The starting design is a 66-residue helical minibinder set against glycerol-3-phosphate cytidylyltransferase from Pseudomonadota. Every structure here, and every effect on binding, is a computed prediction and not a measurement.

Target sequence: MQAGMMARNTGKQPPRLGGTIGAFDMLHVGHLRFLQLARSRCDFLRVGVGSDRLLQHSKHLKPVIDEQQRCELLRGLSCVNDVLVFDIGLDQTDAAVDFLCAWPIHVFFVSEDWAGSQRFKTLEPALLEKGIVCEWLPYTAGISSSDIRQRLERDHQ

Starting binder: MATKEELKKNYKELIKSMLKNGFSLEEIKESLPESYPGDEERYEIALEVAEEMAEEFEKEEEEKEQ

Predicted structure:
């Protein structure tokens, strides 16, 4: 019987549904590398994009690129299978868990530059209680919206 | 309530996207979490949507054989 069970591994595992969230404003190679790595760890990657309203309210920064264009850019990446916009604050753990369960997903990908954040100290165990595993992925240092903005200011002087 | 209808819309979008990415309806159903602790109603809604779309898919295949 064990030989027959071993043979069942020819790609017949249920698809692993992955997800991640972010602003993804001014899409750059750091975003791409993160998303490619996430996609390599799942069978289907869904990306949640914070709405313009949500980001302005929660991050105190108006996005440079509006939500519709941010989504269109992400949908153009081969490593991204689906994109949705979210308009709810995920700073409350119960709201975030409720939202992610509704996708649904098995794994939630988080950038390591969020390590130690207060948000994830409560969110990660709550997601695990629902069977959603967090996977922490490296992020490309030195490539960010702030870095791009700083370079542009120098070039225009 | 309003949340149930929003969930159905979201599940339809997910399943449609997975079909476009080459997953079969059987694979999609197998990928749905069977139970979130304390949230069994969402799983039942997701299965209901998947079954409805499975019926639509079978109907389309039968029409192609005509």
């Amino acid at each position: 019987m064990q030989a027959g069970m071993m043979a069942r591994n020819t790609g017949k595992q249920p698809p692993r549904l992955g997800g991640t969230i972010g602003a993804f404003d001014m899409l750059h190679v750091g975003h791409l590398r993160f998303l490619q790595l996430a996609r390599s760890r799942c069978d289907f990657l869904r990306v949640g994009v914070g709405s313009d309203r949500l980001l302005q309210h929660s991050k105190h920064l108006k996005p440079v690129i509006d939500e519709q264009q941010r989504c269109e850019l992400l949908r153009g990446l081969s490593c991204v299978n689906d994109v949705l916009v979210f308009d709810i604050g995920l700073d409350q753990t119960d709201a975030a868990v409720d939202f992610l369960c509704a996708w649904p997903i098995h794994v939630f990908f988080v950038s390591e530059d969020w390590a130690g954040s207060q948000r994830f100290k409560t969110l990660e165990p709550a997601l695990l209680e629902k069977g959603i595993v967090c996977e922490w992925l490296p992020y490309t240092a030195g490539i960010s919206s702030s870095d791009i903005r700083q370079r542009l200011e120098r070039d225009h002087q | 309530m309003a949340t149930k209808e929003e969930l159905k819309k979201n599940y339809k979008e997910l399943i449609k996207s997975m079909l476009k990415n080459g997953f079969s309806l059987e694979e999609i159903k197998e990928s749905l979490p069977e139970s979130y602790p304390g949230d069994e109603e969402r799983y039942e809604i997701a299965l209901e949507v998947a079954e409805e779309m499975a019926e639509e898919f079978e109907k389309e295949e039968e029409e192609k054989e005509q």

The binder's first helix lies across the target's strand residues L17, F44, R46 and D82, reaching A102 at one end and N81 at the other. Its second helix meets the target's P14, P15 and P104. Beyond that, binder Y36 rests near target P104, and R42 in the third helix forms a salt bridge with target D98. Each candidate is made from, and compared with, the parent, the best design up to that point.

The first candidate, E13D, is predicted to leave binding about the same. The first-helix glutamate only grazes target R46, and the shorter aspartate grazes R46 and D82. Neither acid makes a firm interaction, and the parent stays.

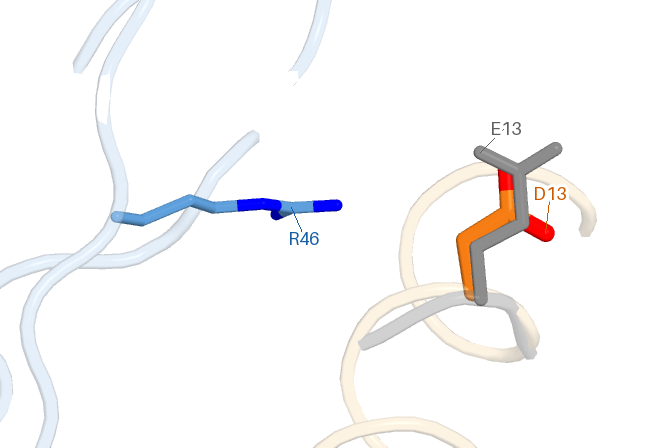
E13D beside target R46, with the old side chain in gray, the new one in orange and target residues in blue. Each close-up shows one of several predicted models, with close polar atoms joined by dashes; the description keeps to bonds found in a majority of the models.

L7S is predicted to weaken binding and is dropped. The leucine, early in the first helix, lies against target A102. With serine the binder takes a different pose, in which this residue just brushes target D82. A small polar side chain may be too little to hold this end of the helix in place.

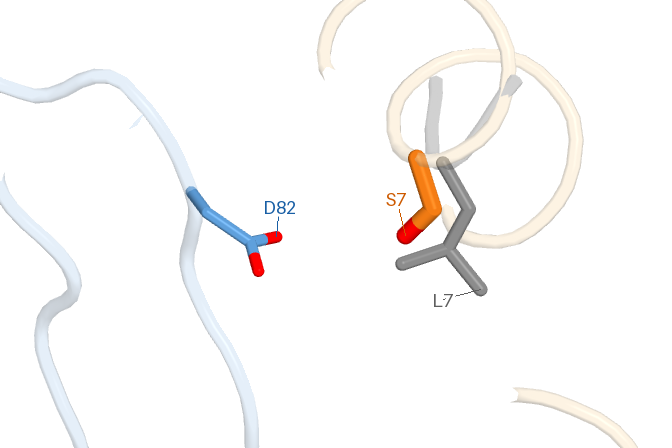
L7S and target D82, with the old binder laid onto the new pose.

Y11A is predicted to strengthen binding. The first-helix tyrosine leans on target P104, whereas alanine has no lasting contact. Binder N10 gives up hydrogen bonds to the target's R46 and W103 backbone but settles against A102. Binder L14 reaches target L17, and S17 leaves target F44. Perhaps the bulky ring keeps the helix from seating well, and alanine also favors helical structure. This candidate becomes the parent.

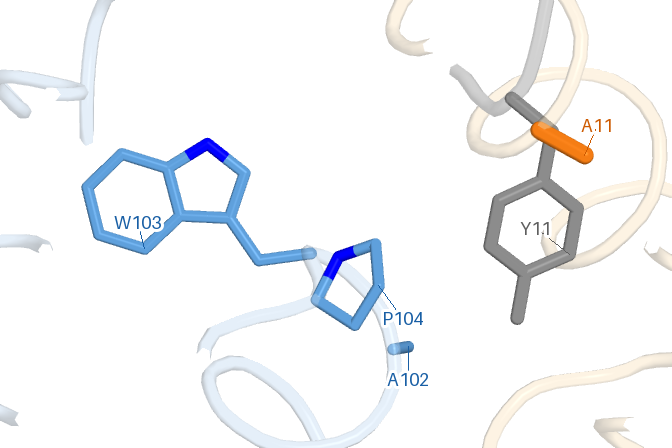
Y11A near target A102, W103 and P104.

Together, A2L+E13H+E27D are predicted to strengthen binding. Near the binder's N-terminus, L2 makes a backbone hydrogen bond to target D98, where alanine only skimmed A102. H13 hydrogen-bonds to target D82, an acid that suits a histidine donor. In the second helix, D27 trades contact with target P15 for a salt bridge to K12. The pose shifts too, bringing binder S31 and E34 against target P14 and moving L14 off target L17 and F44. No single mutation can take the credit, and all three pass into the new parent.

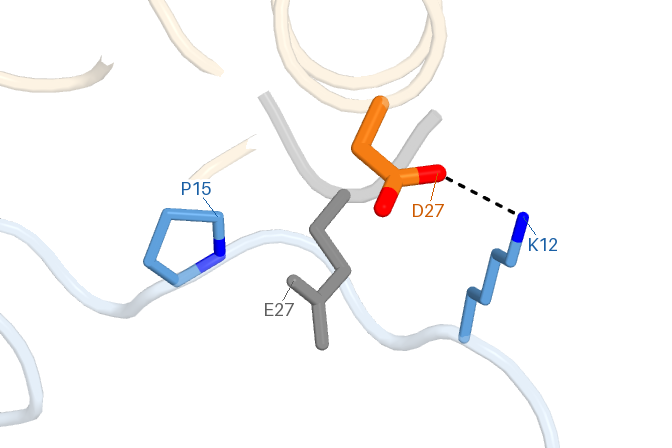
E27D with target K12 and P15.

With Y36F, binding is predicted to weaken, so tyrosine stays. Either ring in this binder loop touches target P104, and the local contacts do not explain the result. Removing the hydroxyl may unsettle the neighboring second helix, since binder S31 leaves target P14 and E34 loses its backbone hydrogen bond to target H106.

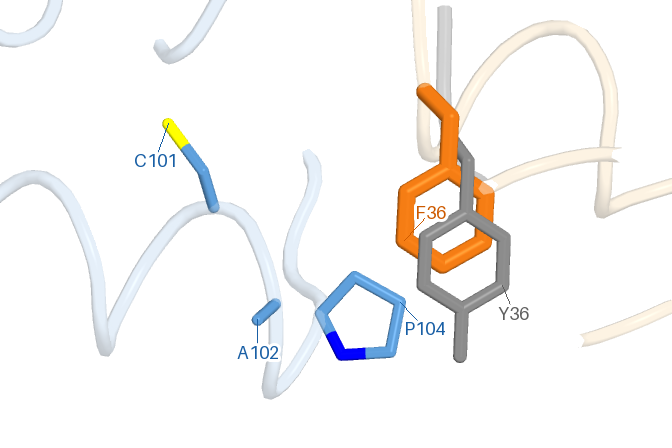
Y36F beside target C101, A102 and P104.

L14G is predicted to weaken binding sharply and is discarded. The leucine, midway along the first helix, fills the space between target R46 and P104. Glycine offers only a backbone hydrogen bond to R46, and binder M18 loses target P15. New hydrogen bonds from binder S17 to target R46 and D82 evidently do not compensate. Glycine probably leaves a hollow in the interface and loosens the helix as well.

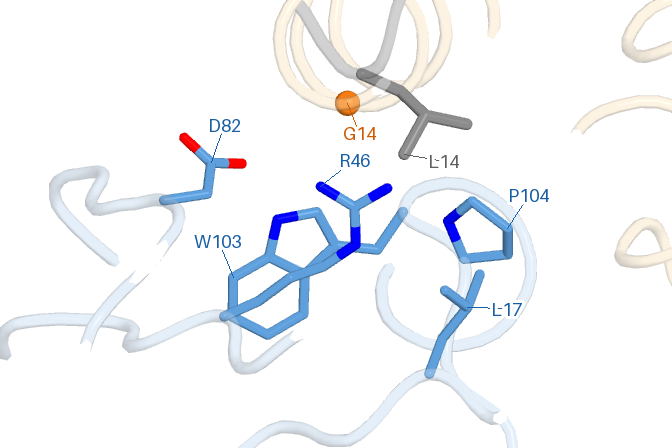
L14G among target L17, R46, D82, W103 and P104.

A large weakening is also predicted for L2R+H13Q+M18V, which is set aside. In the parent, L2 and H13 hydrogen-bond to target D98 and D82, while M18, in the first helix, lies over target P15 and F44. The candidate cannot be placed reliably, so there are no new contacts to read. Valine's shorter reach could matter, but the three mutations cannot be separated.

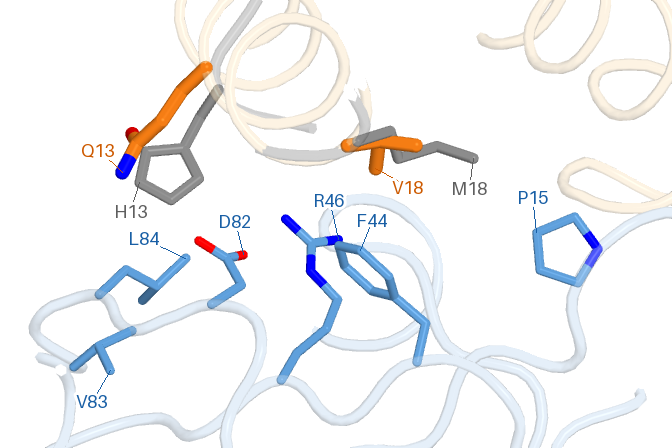
H13Q and M18V laid onto the parent's pose, near target P15, F44, R46 and D82.

L14F makes little difference to predicted binding. Phenylalanine keeps the leucine's contacts with target R46 and P104 and extends to target L17, while binder N10 loses its hydrogen bond to the target's A102 backbone. There seems to be room for a ring here but no net reward, and leucine stays.

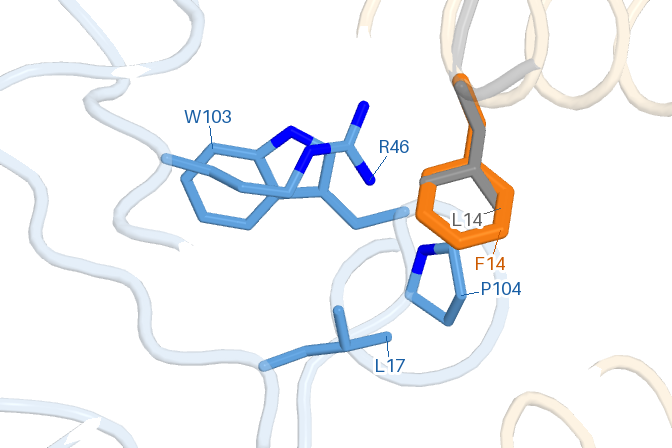
L14F with target L17, R46, W103 and P104.

E34T is predicted to weaken binding. At the end of the second helix, glutamate lies along target P14 and makes a backbone hydrogen bond to H106. Threonine keeps that bond and adds another to H106, but lets go of P14. Binder S31 also slips from target P14 to P15, and D27 loses its salt bridge to target K12. The longer side chain may help hold this helix against the target's proline-rich loop, and it is retained.

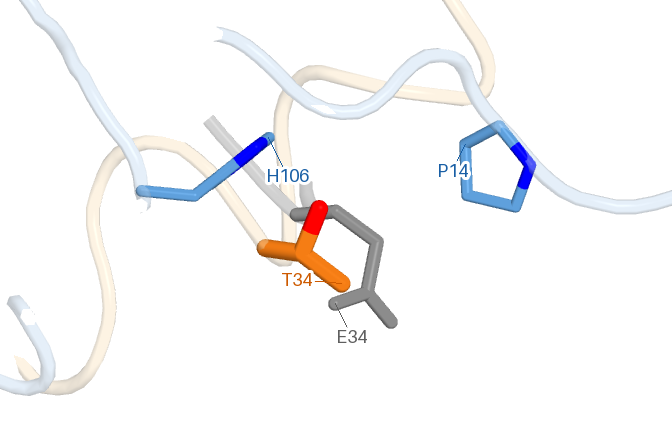
E34T next to target P14 and H106.

For L7R+L14D+M18F, the prediction is much weaker binding, and the parent stands. These first-helix residues originally graze target A102, cover R46 and P104, and cover P15 and F44, respectively. No trustworthy pose emerges for the candidate. Burying a short, charged aspartate at position 14 could be costly even beside an arginine, though either of the other mutations may contribute.

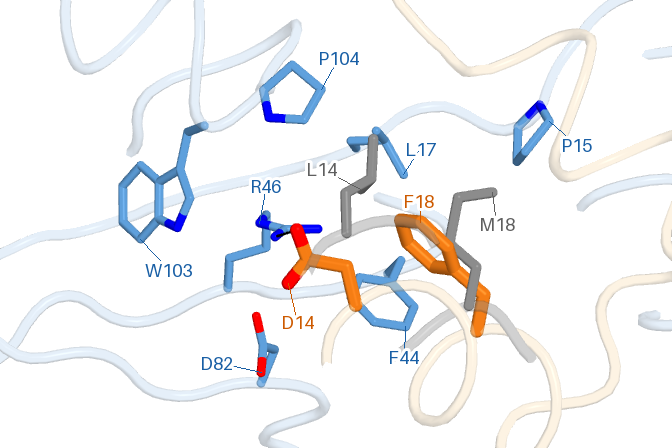
L14D and M18F with target P15, F44, R46 and P104.

L14I+M18Q+R42K is likewise predicted to weaken binding greatly. Isoleucine keeps target R46 and P104 and adds F44. Glutamine still touches F44 but loses the methionine's contact with P15. Lysine preserves the salt bridge to target D98 and meets A102, but lacks the arginine's hydrogen bond to the D98 backbone. A polar amide on a nonpolar patch and a lost hydrogen bond are both plausible causes. None of these mutations is kept.

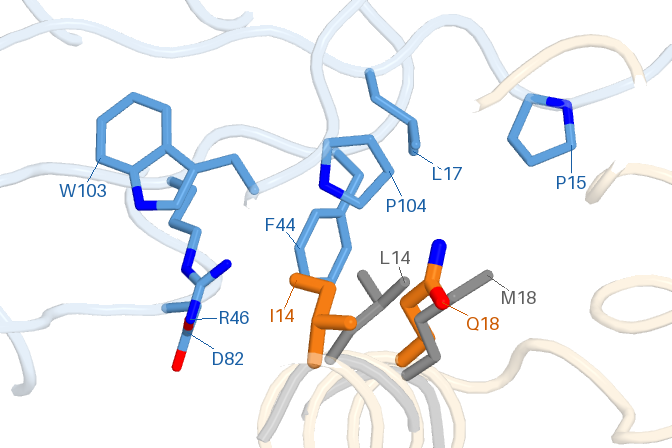
L14I and M18Q among target P15, F44, R46 and P104.

N10L is predicted to strengthen binding. The first-helix asparagine hydrogen-bonds to the backbone of target A102, whereas leucine nestles against F99 and A102. Binder H13 also gains a hydrogen bond to the backbone of target V83. This part of the target's helix is nonpolar, so covering it is probably worth more than an amide's hydrogen bond, which water can replace. The candidate becomes the parent.

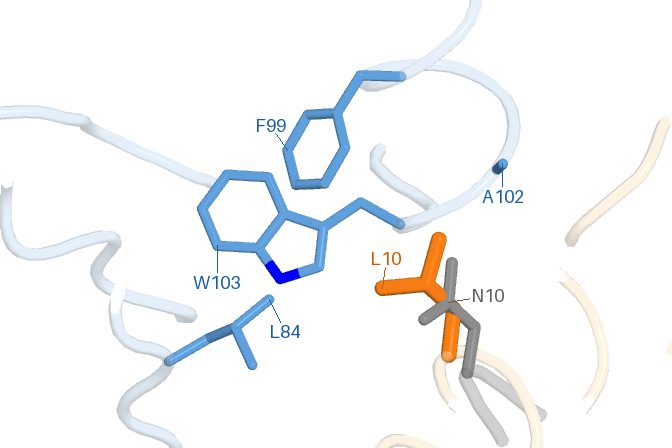
N10L with target L84, F99, A102 and W103.

L14H leaves predicted binding essentially unchanged and is not adopted. Histidine covers target R46 and P104 as leucine does and adds a hydrogen bond to R46, while binder H13 loses its bond to target V83. Filling this space seems to matter more than being strictly hydrophobic.

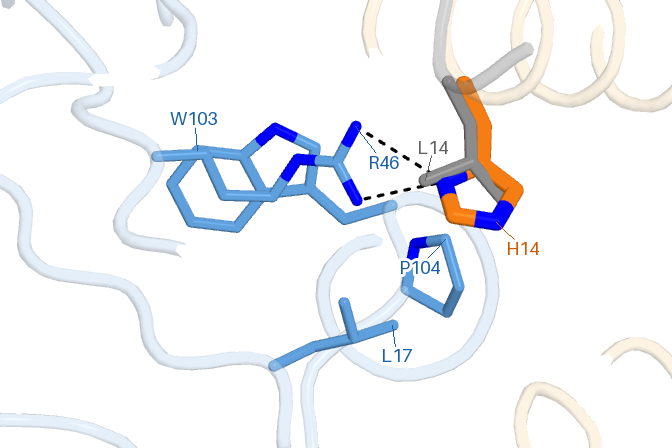
L14H beside target L17, R46, W103 and P104.

No real change in binding is predicted for S17A. The first-helix serine sits against target D82, and alanine does the same while also touching F44. The hydroxyl appears dispensable, but without a gain the parent stays.

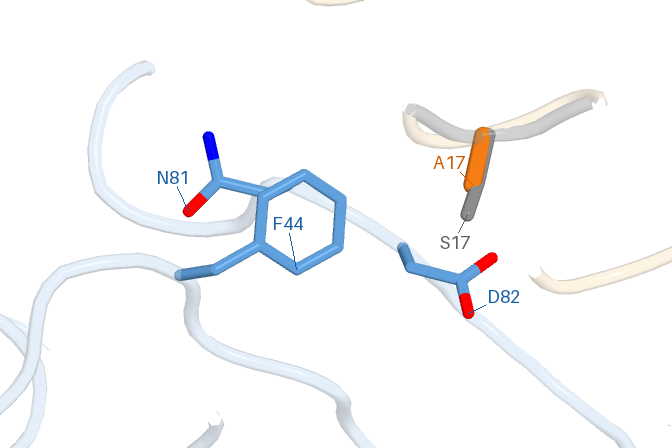
S17A near target F44, N81 and D82.

E30Q is predicted to be neutral for binding. Neither side chain at this second-helix position has a persistent contact with the target, which is probably why removing the charge matters so little. Glutamate remains.

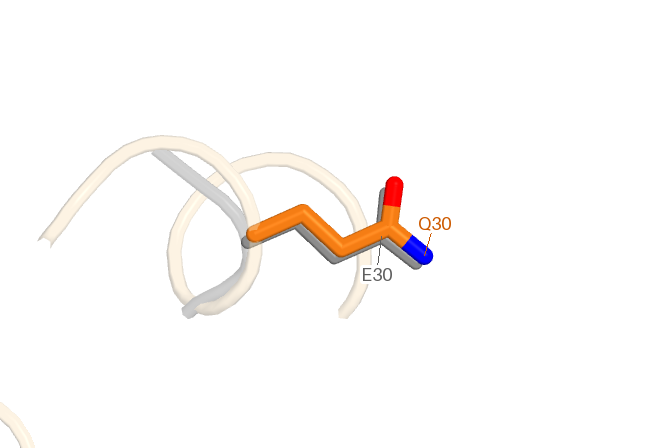
E30Q, with no target residue close enough to be drawn.

With L14M, predicted binding again holds level. Methionine spans target R46 and P104 much as leucine does. Binder S17 gains a hydrogen bond to target D82, and M18 loses target P15. A flexible side chain of similar size appears to serve equally well, and leucine is kept.

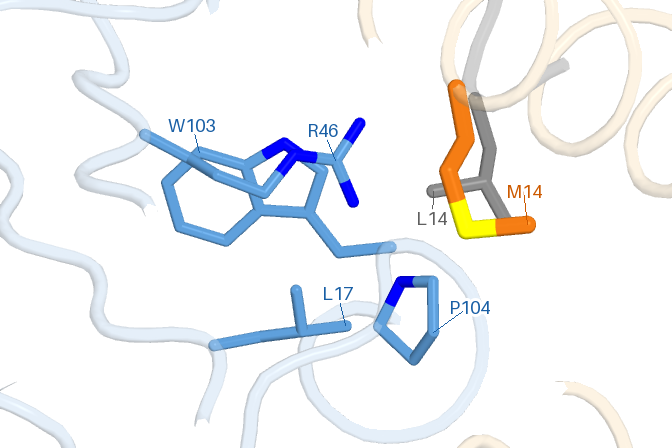
L14M with target L17, R46, W103 and P104.

L14H+K16R+S17A is predicted to bind about as well as the parent, which stays. Histidine keeps target R46 and P104, reaches L17 and hydrogen-bonds to R46. Binder position 16 has no stable target contact as lysine or arginine, and alanine takes the serine's place against target D82. Two mutations that are neutral alone bring no gain in this combination either.

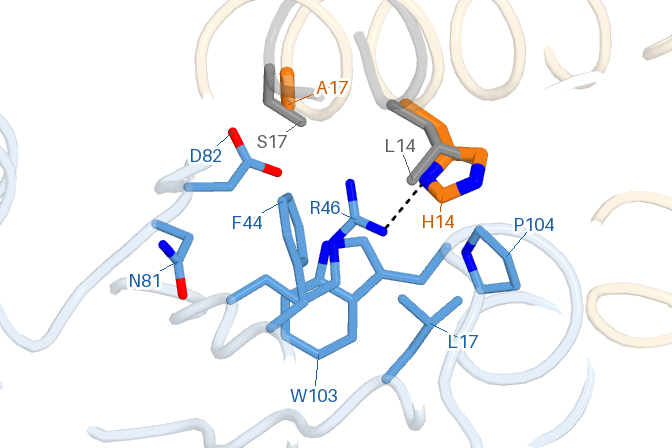
L14H and S17A among target L17, R46, D82 and P104.

S17H has no appreciable effect on predicted binding and is not carried forward. Histidine touches target D82 as serine does, but binder H13 loses its hydrogen bond to that acid. The two histidines may be crowding the same partner.

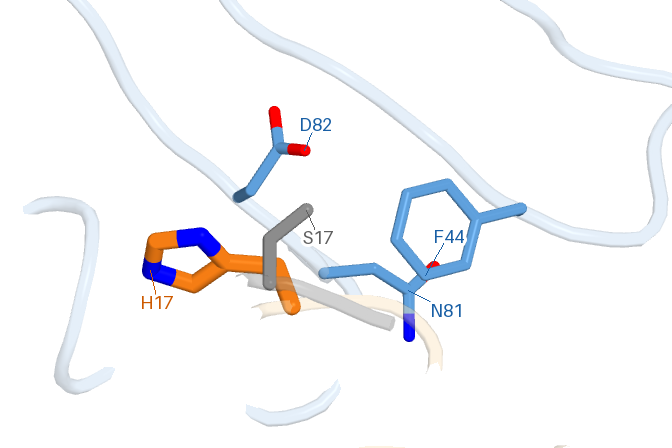
S17H beside target F44, N81 and D82.

The best design overall is the N10L candidate, which carries A2L+N10L+Y11A+E13H+E27D. It is predicted to bind far more strongly than the starting design, and its interface is modelled with confidence.

Final binder: MLTKEELKKLAKHLIKSMLKNGFSLEDIKESLPESYPGDEERYEIALEVAEEMAEEFEKEEEEKEQ

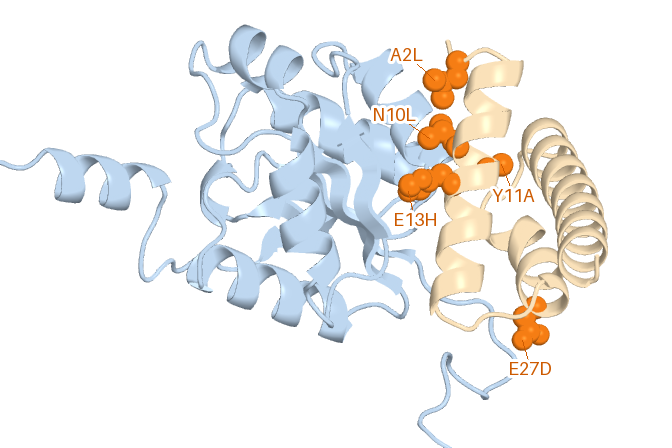
The final complex, with the target in pale blue, the binder in pale orange and the side chains that differ from the start as orange spheres.

The predictions favor a binder whose first helix sits close to the target and covers its nonpolar patches. That means leucine at binder position 10 against target F99 and A102, a small residue at 11, and a substantial side chain at 14 between target R46 and P104, where leucine, phenylalanine, histidine and methionine fare alike. Binder M18 and F23 cover target P15 and F44. Every candidate that replaces M18 is predicted to bind much more weakly, although each carries other mutations too.

Around this core, the favored design has polar anchors: binder H13 to target D82 and V83, N21 to target N81, R42 and the L2 backbone to target D98, and the E34 backbone to target H106. Most of these are not tested alone, and the benefit of L2, H13 and D27 is seen only as a group. The predictions prefer glutamate to threonine at 34, beside target P14, and tyrosine to phenylalanine at 36, beside target P104, while positions 16, 17 and 30 tolerate the substitutions tried. They argue against glycine at 14, against serine at 7 in the starting pose, and against giving up close nonpolar contact for an extra hydrogen bond.